Designing a nanobody against an actinomycete carrier domain

A glutamate projects from a helix of the target, a carrier domain-containing protein from Actinomycetes, with an arginine one turn away and a largely nonpolar tail just beyond it. That surface was the site for a series of nanobody mutants. All structures and outcomes here were predicted by computer, and none has been checked at the bench.

Target sequence: MAAQELITLQDIVRALRAAAGAGDGADLDGDVADVTFGELGYDSIAVLETIGALEREYGFSLGDEAVQEAQTPGQLLRLVAEATGSVAGLAA

Starting nanobody: QVQLQESGGGLVQPGGSLRLSCAASGFTFSDYSMSWVRQAPGEGREWVSSISSSGGRTYYADSVKGRFTIARDNVKNTLYLLMDSLKSDDTAVYYCARPFFEGTAYRHSYWGQGTQVTVSS

Predicted complex (target, then binder):
């Protein structure tokens, strides 16, 4: 079986950039894990598109309740990690 | 300090059932999502199942879906894995794990000692 692909904060940011369209182009190069999507300049439609893209790419489905909980890229990553098991192995 | 202790493993015939337990201490158990991960001899670690902090969301690897059930008791600080319809491919050491955010990813930084499950004819 192939090794499970690790999903990282960078993957969330990549999907968010792709979904933002001509939007704010917020500074996503910094430590954004705890910055809300609203503070980053994204509306709920952009967030929903981001989630949908991640679901298609990685083959999972978040329920409506989980989607409502995702207010930051870090929170979204947590929900994705729960749903996919994408967690780095034990550090030696 | 965080402590996780798995138990309930053993030798079982194909088609059998086992219930694994994981006793947690040293942290506020109800604040954290939890996972079961397994490792067969000579293999890498394989994610089995995850459960949200409240227990309201559960997720399973395709290989165990429909056969395994994850549950938690936040009063007793205990995580469970109910395993039904066991197959030889389920033979592994099973670990409970607390995922932990570090750098840019979630990691399994806290693991128990593991409990051996052996499914043999």
């Amino acid at each position: 079986m192939a090794a499970q692909e690790l999903i990282t904060l960078q993957d969330i940011v990549r999907a968010l950039r792709a979904a933002a369209g001509a939007g704010d182009g917020a500074d996503l190069d910094g430590d954004v894990a705890d910055v809300t999507f609203g503070e980053l300049g994204y509306d709920s439609i952009a967030v929903l598109e981001t989630i949908g893209a991640l679901e298609r790419e990685y083959g999972f489905s978040l329920g409506d309740e989980a989607v409502q909980e995702a207010q930051t890229p870090g929170q979204l990553l947590r929900l994705v990690a729960e749903a996919t098991g994408s967690v780095a192995g034990l550090a030696a | 300090q965080v402590q996780l202790q798995e138990s309930g493993g053993g030798l079982v015939q194909p088609g059998g059932s086992l219930r694994l337990s994981c006793a947690a201490s040293g942290f506020t158990f109800s604040d954290y999502s939890m996972s079961w991960v397994r490792q067969a001899p000579g293999e890498g670690r394989e994610w089995v199942s995850s459960i949200s902090s409240s227990g309201g969301r559960t997720y399973y690897a395709d290989s165990v879906k429909g056969r395994f059930t994850i549950a938690r008791d936040n009063v007793k600080n205990t995580l469970y894995l109910l395993m039904d319809s066991l197959k030889s491919d389920d033979t592994a050491v099973y670990y409970c794990a607390r995922p932990f955010f570090e750098g840019t990813a979630y990691r399994h930084s806290y693991w128990g000692q593991g409990t051996q499950v052996t499914v043999s004819s």

Numbering is sequential along each chain, with no antibody scheme. In the starting model, the glutamate, target E82, met binder S33 in CDR1 and S50, R57 and Y59 in CDR2. CDR3 lay against the same helix and the target's terminal segments. Each mutant was made from, and compared with, the best design so far, called the reference.

1. F101D+A105M on the target: a predicted impairment. In CDR3, F101 had rested against target A33 and L77, and A105 against target L6. The mutant had no reliable pose. A charge on that nonpolar patch may have been costly, though the larger methionine could also have contributed.

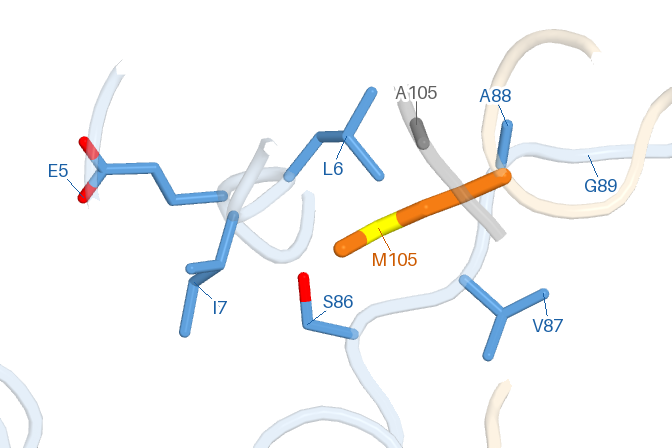
A105M laid onto the earlier pose near target L6, I7 and V87, with the old side chain gray, the new one orange and target residues blue. Only one of the repeated predictions is pictured each time, with dashes for its possible hydrogen bonds; only those that persist from model to model count as bonds in the text.

2. Grafting R57Y+S109K onto the reference loosened its predicted grip. Binder R57 had formed salt bridges with target E69 and E82, which tyrosine cannot make, while S109 in CDR3 had no steady contact. The mutant could not be placed confidently, leaving the cause open.

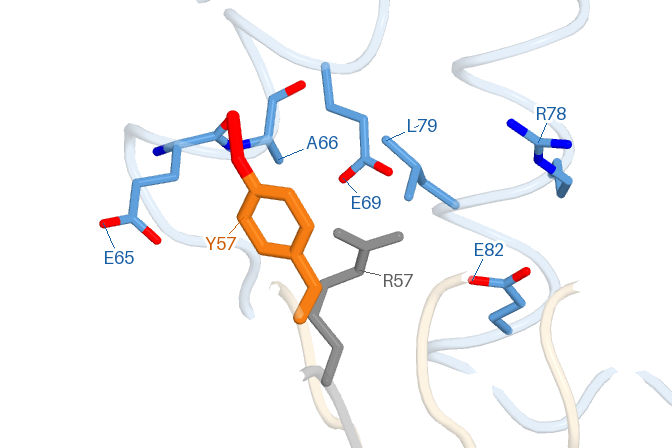
R57Y beside target E69, R78 and E82.

3. What S52H+T104I did to modelled binding was weaken it. S52 in CDR2 had only grazed target E82, and T104 in CDR3 had shared a backbone hydrogen bond with target L9. No convincing pose emerged to show whether either larger side chain disturbed that arrangement.

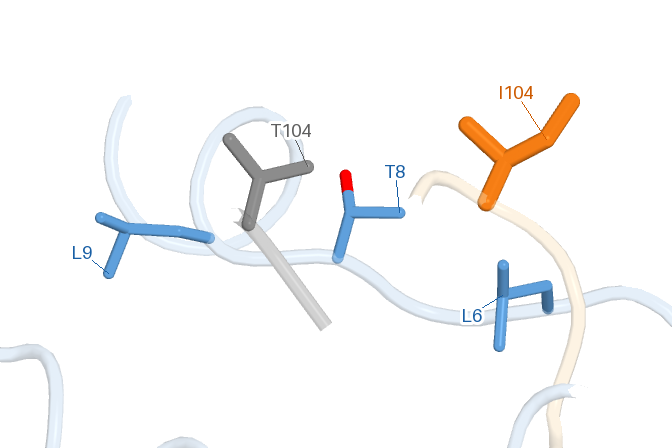
T104I laid onto the earlier pose near target L6, T8 and L9.

4. With R57M+Y106M engineered in, the target was expected to find the nanobody a looser partner. Binder Y106 had nestled against target L77, R78, A81 and V87, its backbone bonded to A88. Losing that ring together with the charge of binder R57 left no dependable pose, and either loss could have mattered.

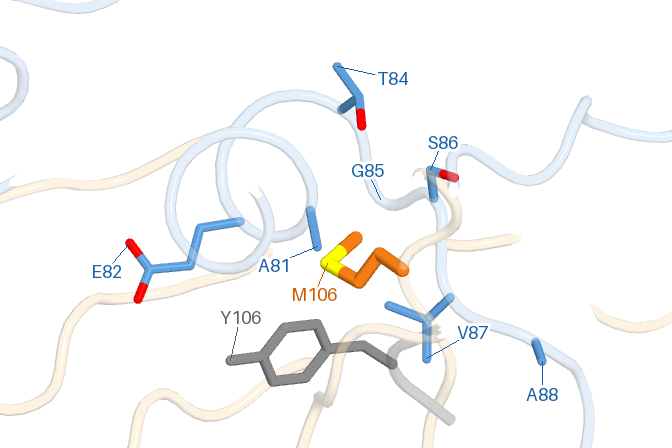
Y106M laid onto the earlier pose near target A81, V87 and A88.

5. Evaluated next, T104N+H108Y was predicted to bind more strongly than the reference. Both CDR3 positions kept their backbone hydrogen bonds, to target L9 and A88 respectively. N104 added contact with target T8 and a hydrogen bond to Q10, a natural partner for an amide. Y108 reached beyond target V87 to L90. Either gain could have helped, and both substitutions were carried forward.

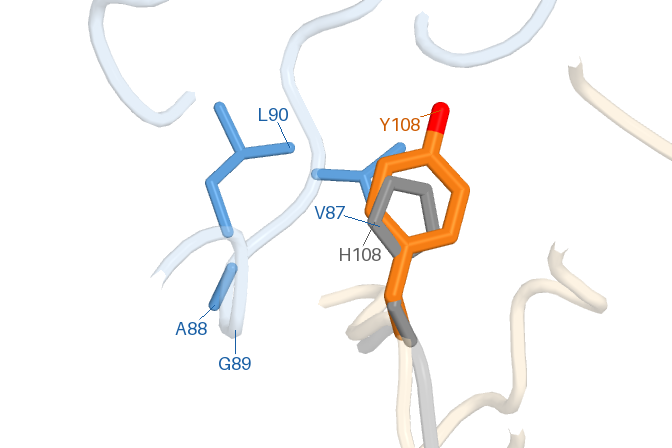
H108Y beside target V87, A88 and L90.

6. All told, the S52F+F101W mutant was computed to bind far more weakly. It put a ring where a small serine had skimmed target E82, and enlarged the ring that had fitted against target A33 and L77. Crowding was plausible, but there was no trustworthy pose to confirm it.

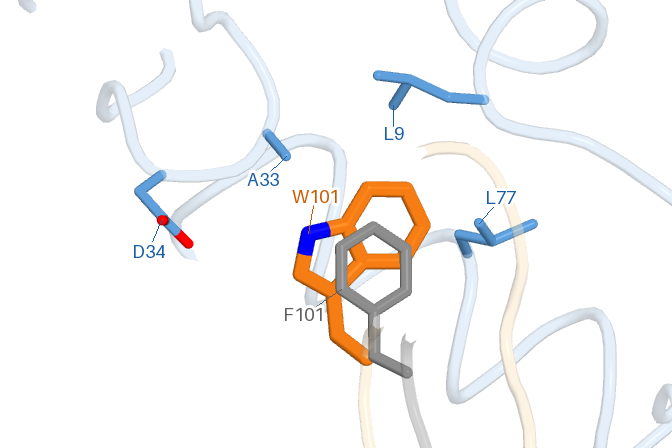
F101W beside target L9, A33 and L77.

7. R57W+Y106F on the target: a large predicted impairment. Binder R57 had touched target A66 as well as pairing with E69 and E82, and tryptophan replaced its charge with bulk. Binder Y106, against the target helix, lost only its hydroxyl. Without a reliable pose, even that modest change could not be cleared of blame.

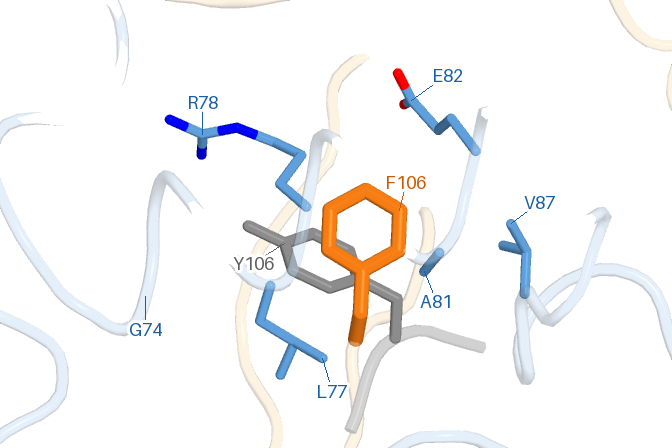
Y106F beside target L77, R78, A81 and V87.

8. Grafting S53D+P99L onto the reference improved its modelled grip. In CDR2, a serine with no steady partner became an aspartate that formed a salt bridge with target R78. In CDR3, proline had barely reached target V87, whereas leucine lay against A81, E82 and V87. Binder S33 also gained a hydrogen bond to target E82, while binder W47 and R57 picked up target A83 and L79 respectively. Charge pairing and fuller packing may both have helped, and this mutant became the reference.

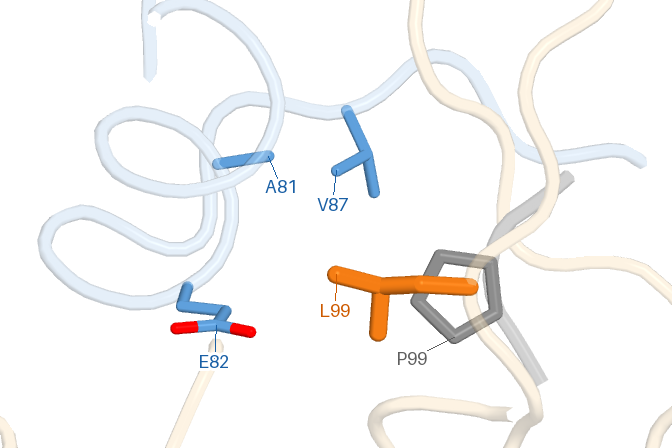
P99L beside target A81, E82 and V87.

9. What D53Q+Y108H did to predicted binding was leave it about as it was. Glutamine exchanged the salt bridge to target R78 for a hydrogen bond. Histidine stayed on target V87 but lost the backbone bond to A88. A neutral partner for the arginine seemed acceptable in this combination, and the reference stood.

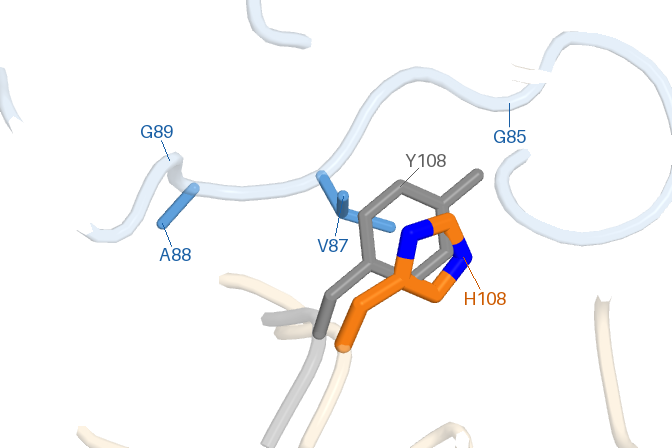
Y108H beside target G85, V87 and A88.

10. With S33W+Y108R built in, the nanobody was expected to be a far looser partner. The small S33 had hydrogen-bonded to target E82, and Y108 had leaned on target V87. No confident placement emerged. Tryptophan may have been too large, and arginine poorly suited to a nonpolar neighbor.

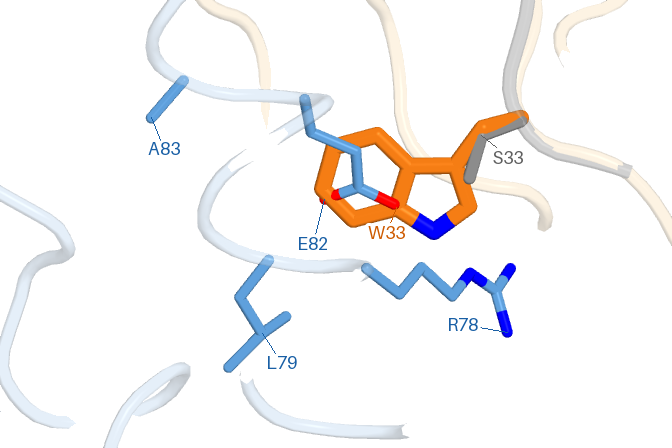
S33W laid onto the earlier pose near target R78, L79 and E82.

11. On evaluation, F100D+Y108L was predicted to bind more strongly than the reference. Leucine kept the contact with target V87 and the backbone bond to A88, and reached L90, which tyrosine had no longer been touching. CDR3 position 100 had no steady contact before or after, and binder L99 lost target A81. Nonpolar packing on the tail was the visible explanation, though an indirect effect of D100 remained possible. Both substitutions were carried forward.

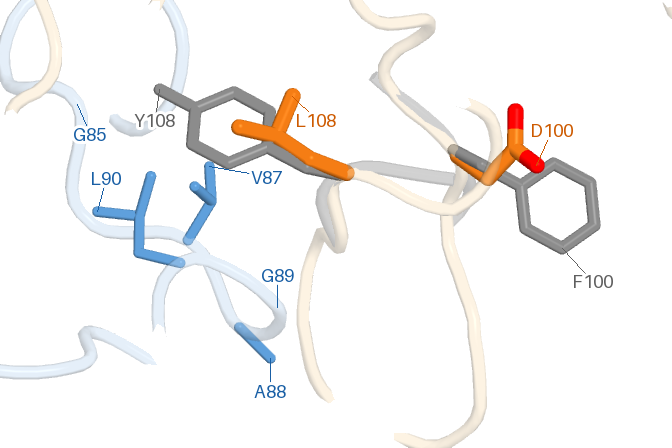
Y108L and F100D, with target V87, A88 and L90.

12. Overall, the Y59L+F101W mutant bound far more weakly in the prediction. L59 still touched target E82 and A83 but, lacking a hydroxyl, lost the hydrogen bond to the backbone of target L62. W101 kept target L77 and lost A33. Binder L99 and N104 also shed contacts, suggesting a disturbance that spread along CDR3.

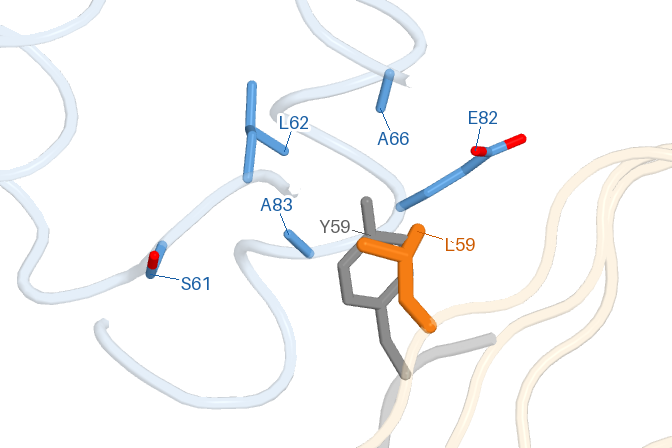
Y59L beside target L62, E82 and A83.

13. D31P+R107Y on the target: a computed impairment. In CDR1, where aspartate had only brushed target R78, P31 made a backbone hydrogen bond to it. In CDR3, position 107 left target A88 for A3, Q4 and E5, hydrogen-bonding to the last. However, binder Y59 and L108 lost their bonds to the target backbone, which may have outweighed the new contacts.

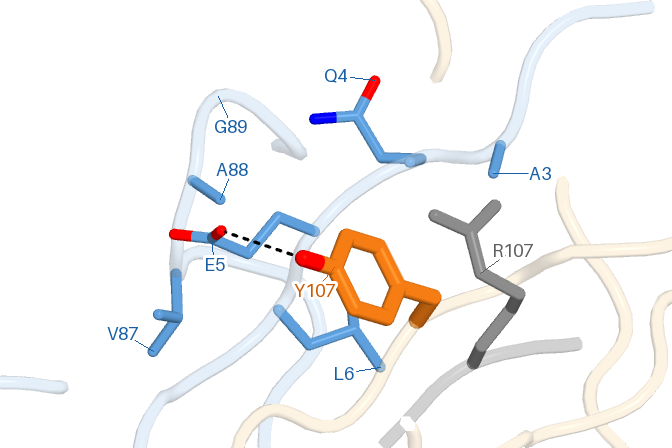
R107Y beside target A3, Q4, E5 and A88.

14. Adding D53E+R107Q to the reference loosened its predicted grip. The longer E53 still paired with target R78 but came close to target E82, a possible source of repulsion. Q107 stayed against target A88. Elsewhere, binder L99 lost target V87 and binder N104 lost target Q10, so the cost may have been spread widely.

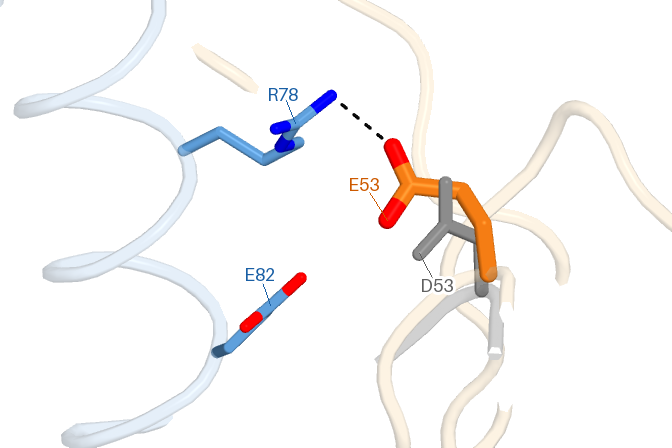
D53E beside target R78 and E82.

15. R57S+L108Y left modelled binding about where it was, and the reference was kept. Serine gave up the salt bridges to target E69 and E82 and scarcely reached A66, while tyrosine matched leucine's contacts on the tail. Binder Y59 touched target L62 without its hydrogen bond. The contacts did not explain so little change; the salt bridges were apparently dispensable here, unless tyrosine compensated.

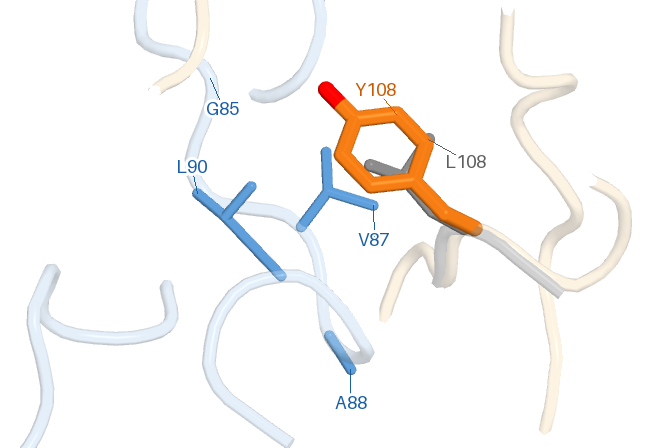
L108Y beside target V87, A88 and L90.

16. With S52Y+Y106S engineered in, the target was predicted to find the nanobody a much looser partner. A ring arrived beside target E82, where serine had barely made contact, and the ring covering target L77, R78 and A81 was removed. No reliable pose remained, perhaps because one spot was overfilled and the other emptied.

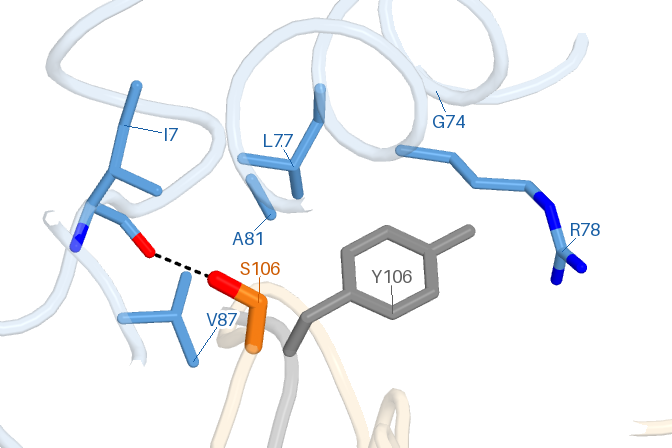
Y106S beside target L77, R78 and A81.

17. Once evaluated, L99I+L108R was expected to bind far more weakly than the reference. I99 kept target V87 and added E82, but R108 held none of leucine's contacts with target V87, A88 and L90. The pose shifted, with binder Y59 losing its bond to target L62 and binder F101 leaving target A33. A charge facing the nonpolar tail seemed the likelier cause, although it was not tested alone.

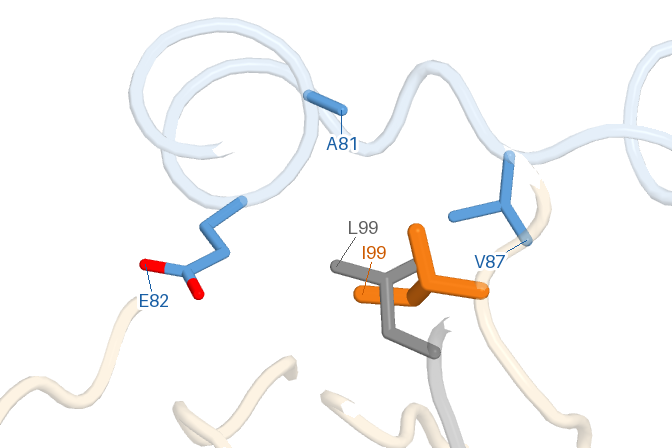
L99I beside target A81, E82 and V87.

18. All told, the D53K+Y106E mutant was modelled as binding far more weakly. Lysine put a positive charge where aspartate had paired with target R78, and glutamate replaced the ring lying on target L77, R78 and A81. Repulsion and lost packing were reasonable suspects, though no dependable pose showed them.

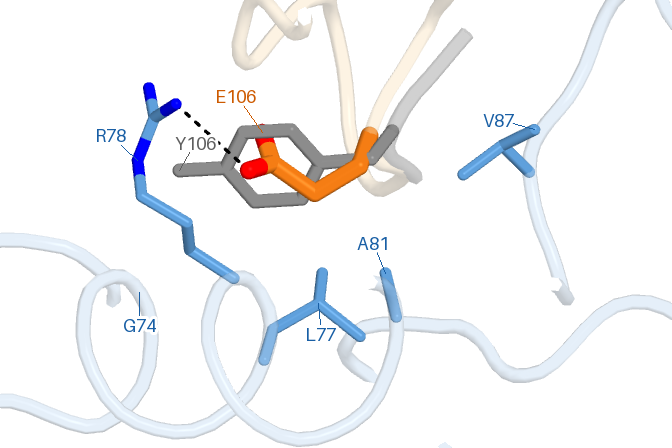
Y106E beside target L77, R78 and A81.

19. D53Q+R107Y on the target: a predicted impairment. Q53 again traded the salt bridge with target R78 for a hydrogen bond, and Y107 touched target A88 as arginine had. Since D53Q had been tolerated in mutant 9, suspicion fell on R107Y, but the contacts offered no clear reason.

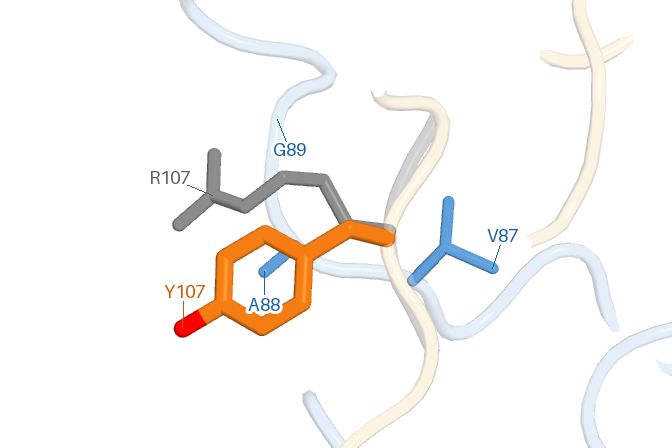
R107Y beside target V87, A88 and G89.

The best design overall was mutant 11, carrying S53D+P99L+F100D+T104N+H108L relative to the start. Its predicted binding was far better than the starting nanobody's, with moderate confidence in the modelled interface.

Final nanobody: QVQLQESGGGLVQPGGSLRLSCAASGFTFSDYSMSWVRQAPGEGREWVSSISDSGGRTYYADSVKGRFTIARDNVKNTLYLLMDSLKSDDTAVYYCARLDFEGNAYRLSYWGQGTQVTVSS

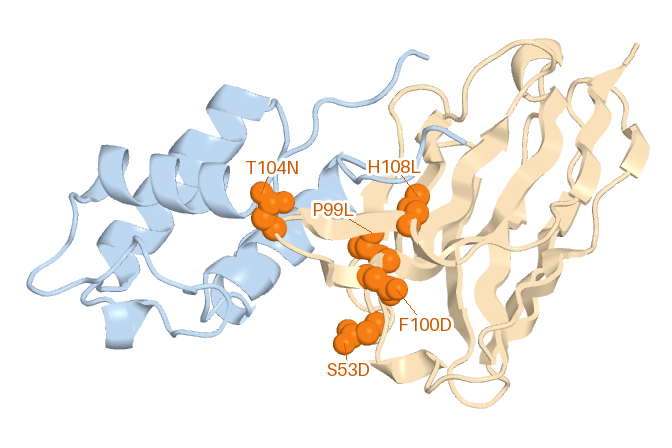
The whole final complex, with the target pale blue, the binder pale orange and side chains that differ from the start as orange spheres.

Because substitutions came in pairs, the preferences of single positions remain inferences. Around target R78 and E82, the predictions favored compact polar binder residues: serines at 33, 50 and 52, and aspartate at 53 to meet the arginine. They also favored keeping binder Y59 for its bond to the target backbone, and the rings of F101 and Y106 against target L77. Binder R57 supplied salt bridges, although serine was tolerated there in one pairing.

Along the target's tail, the predictions favored nonpolar packing on V87 and L90, with leucine at binder 99 and leucine or tyrosine at 108, supported by framework V37, W47 and W111. Backbone hydrogen bonds held CDR3 to target L9 and A88, and asparagine at binder 104 added a bond to target Q10. They disfavored mutants with bulky residues at binder 33 or 52, lysine or glutamate at 53, arginine at 108, or any of the replacements tried for Y59, F101, Y106 and R107.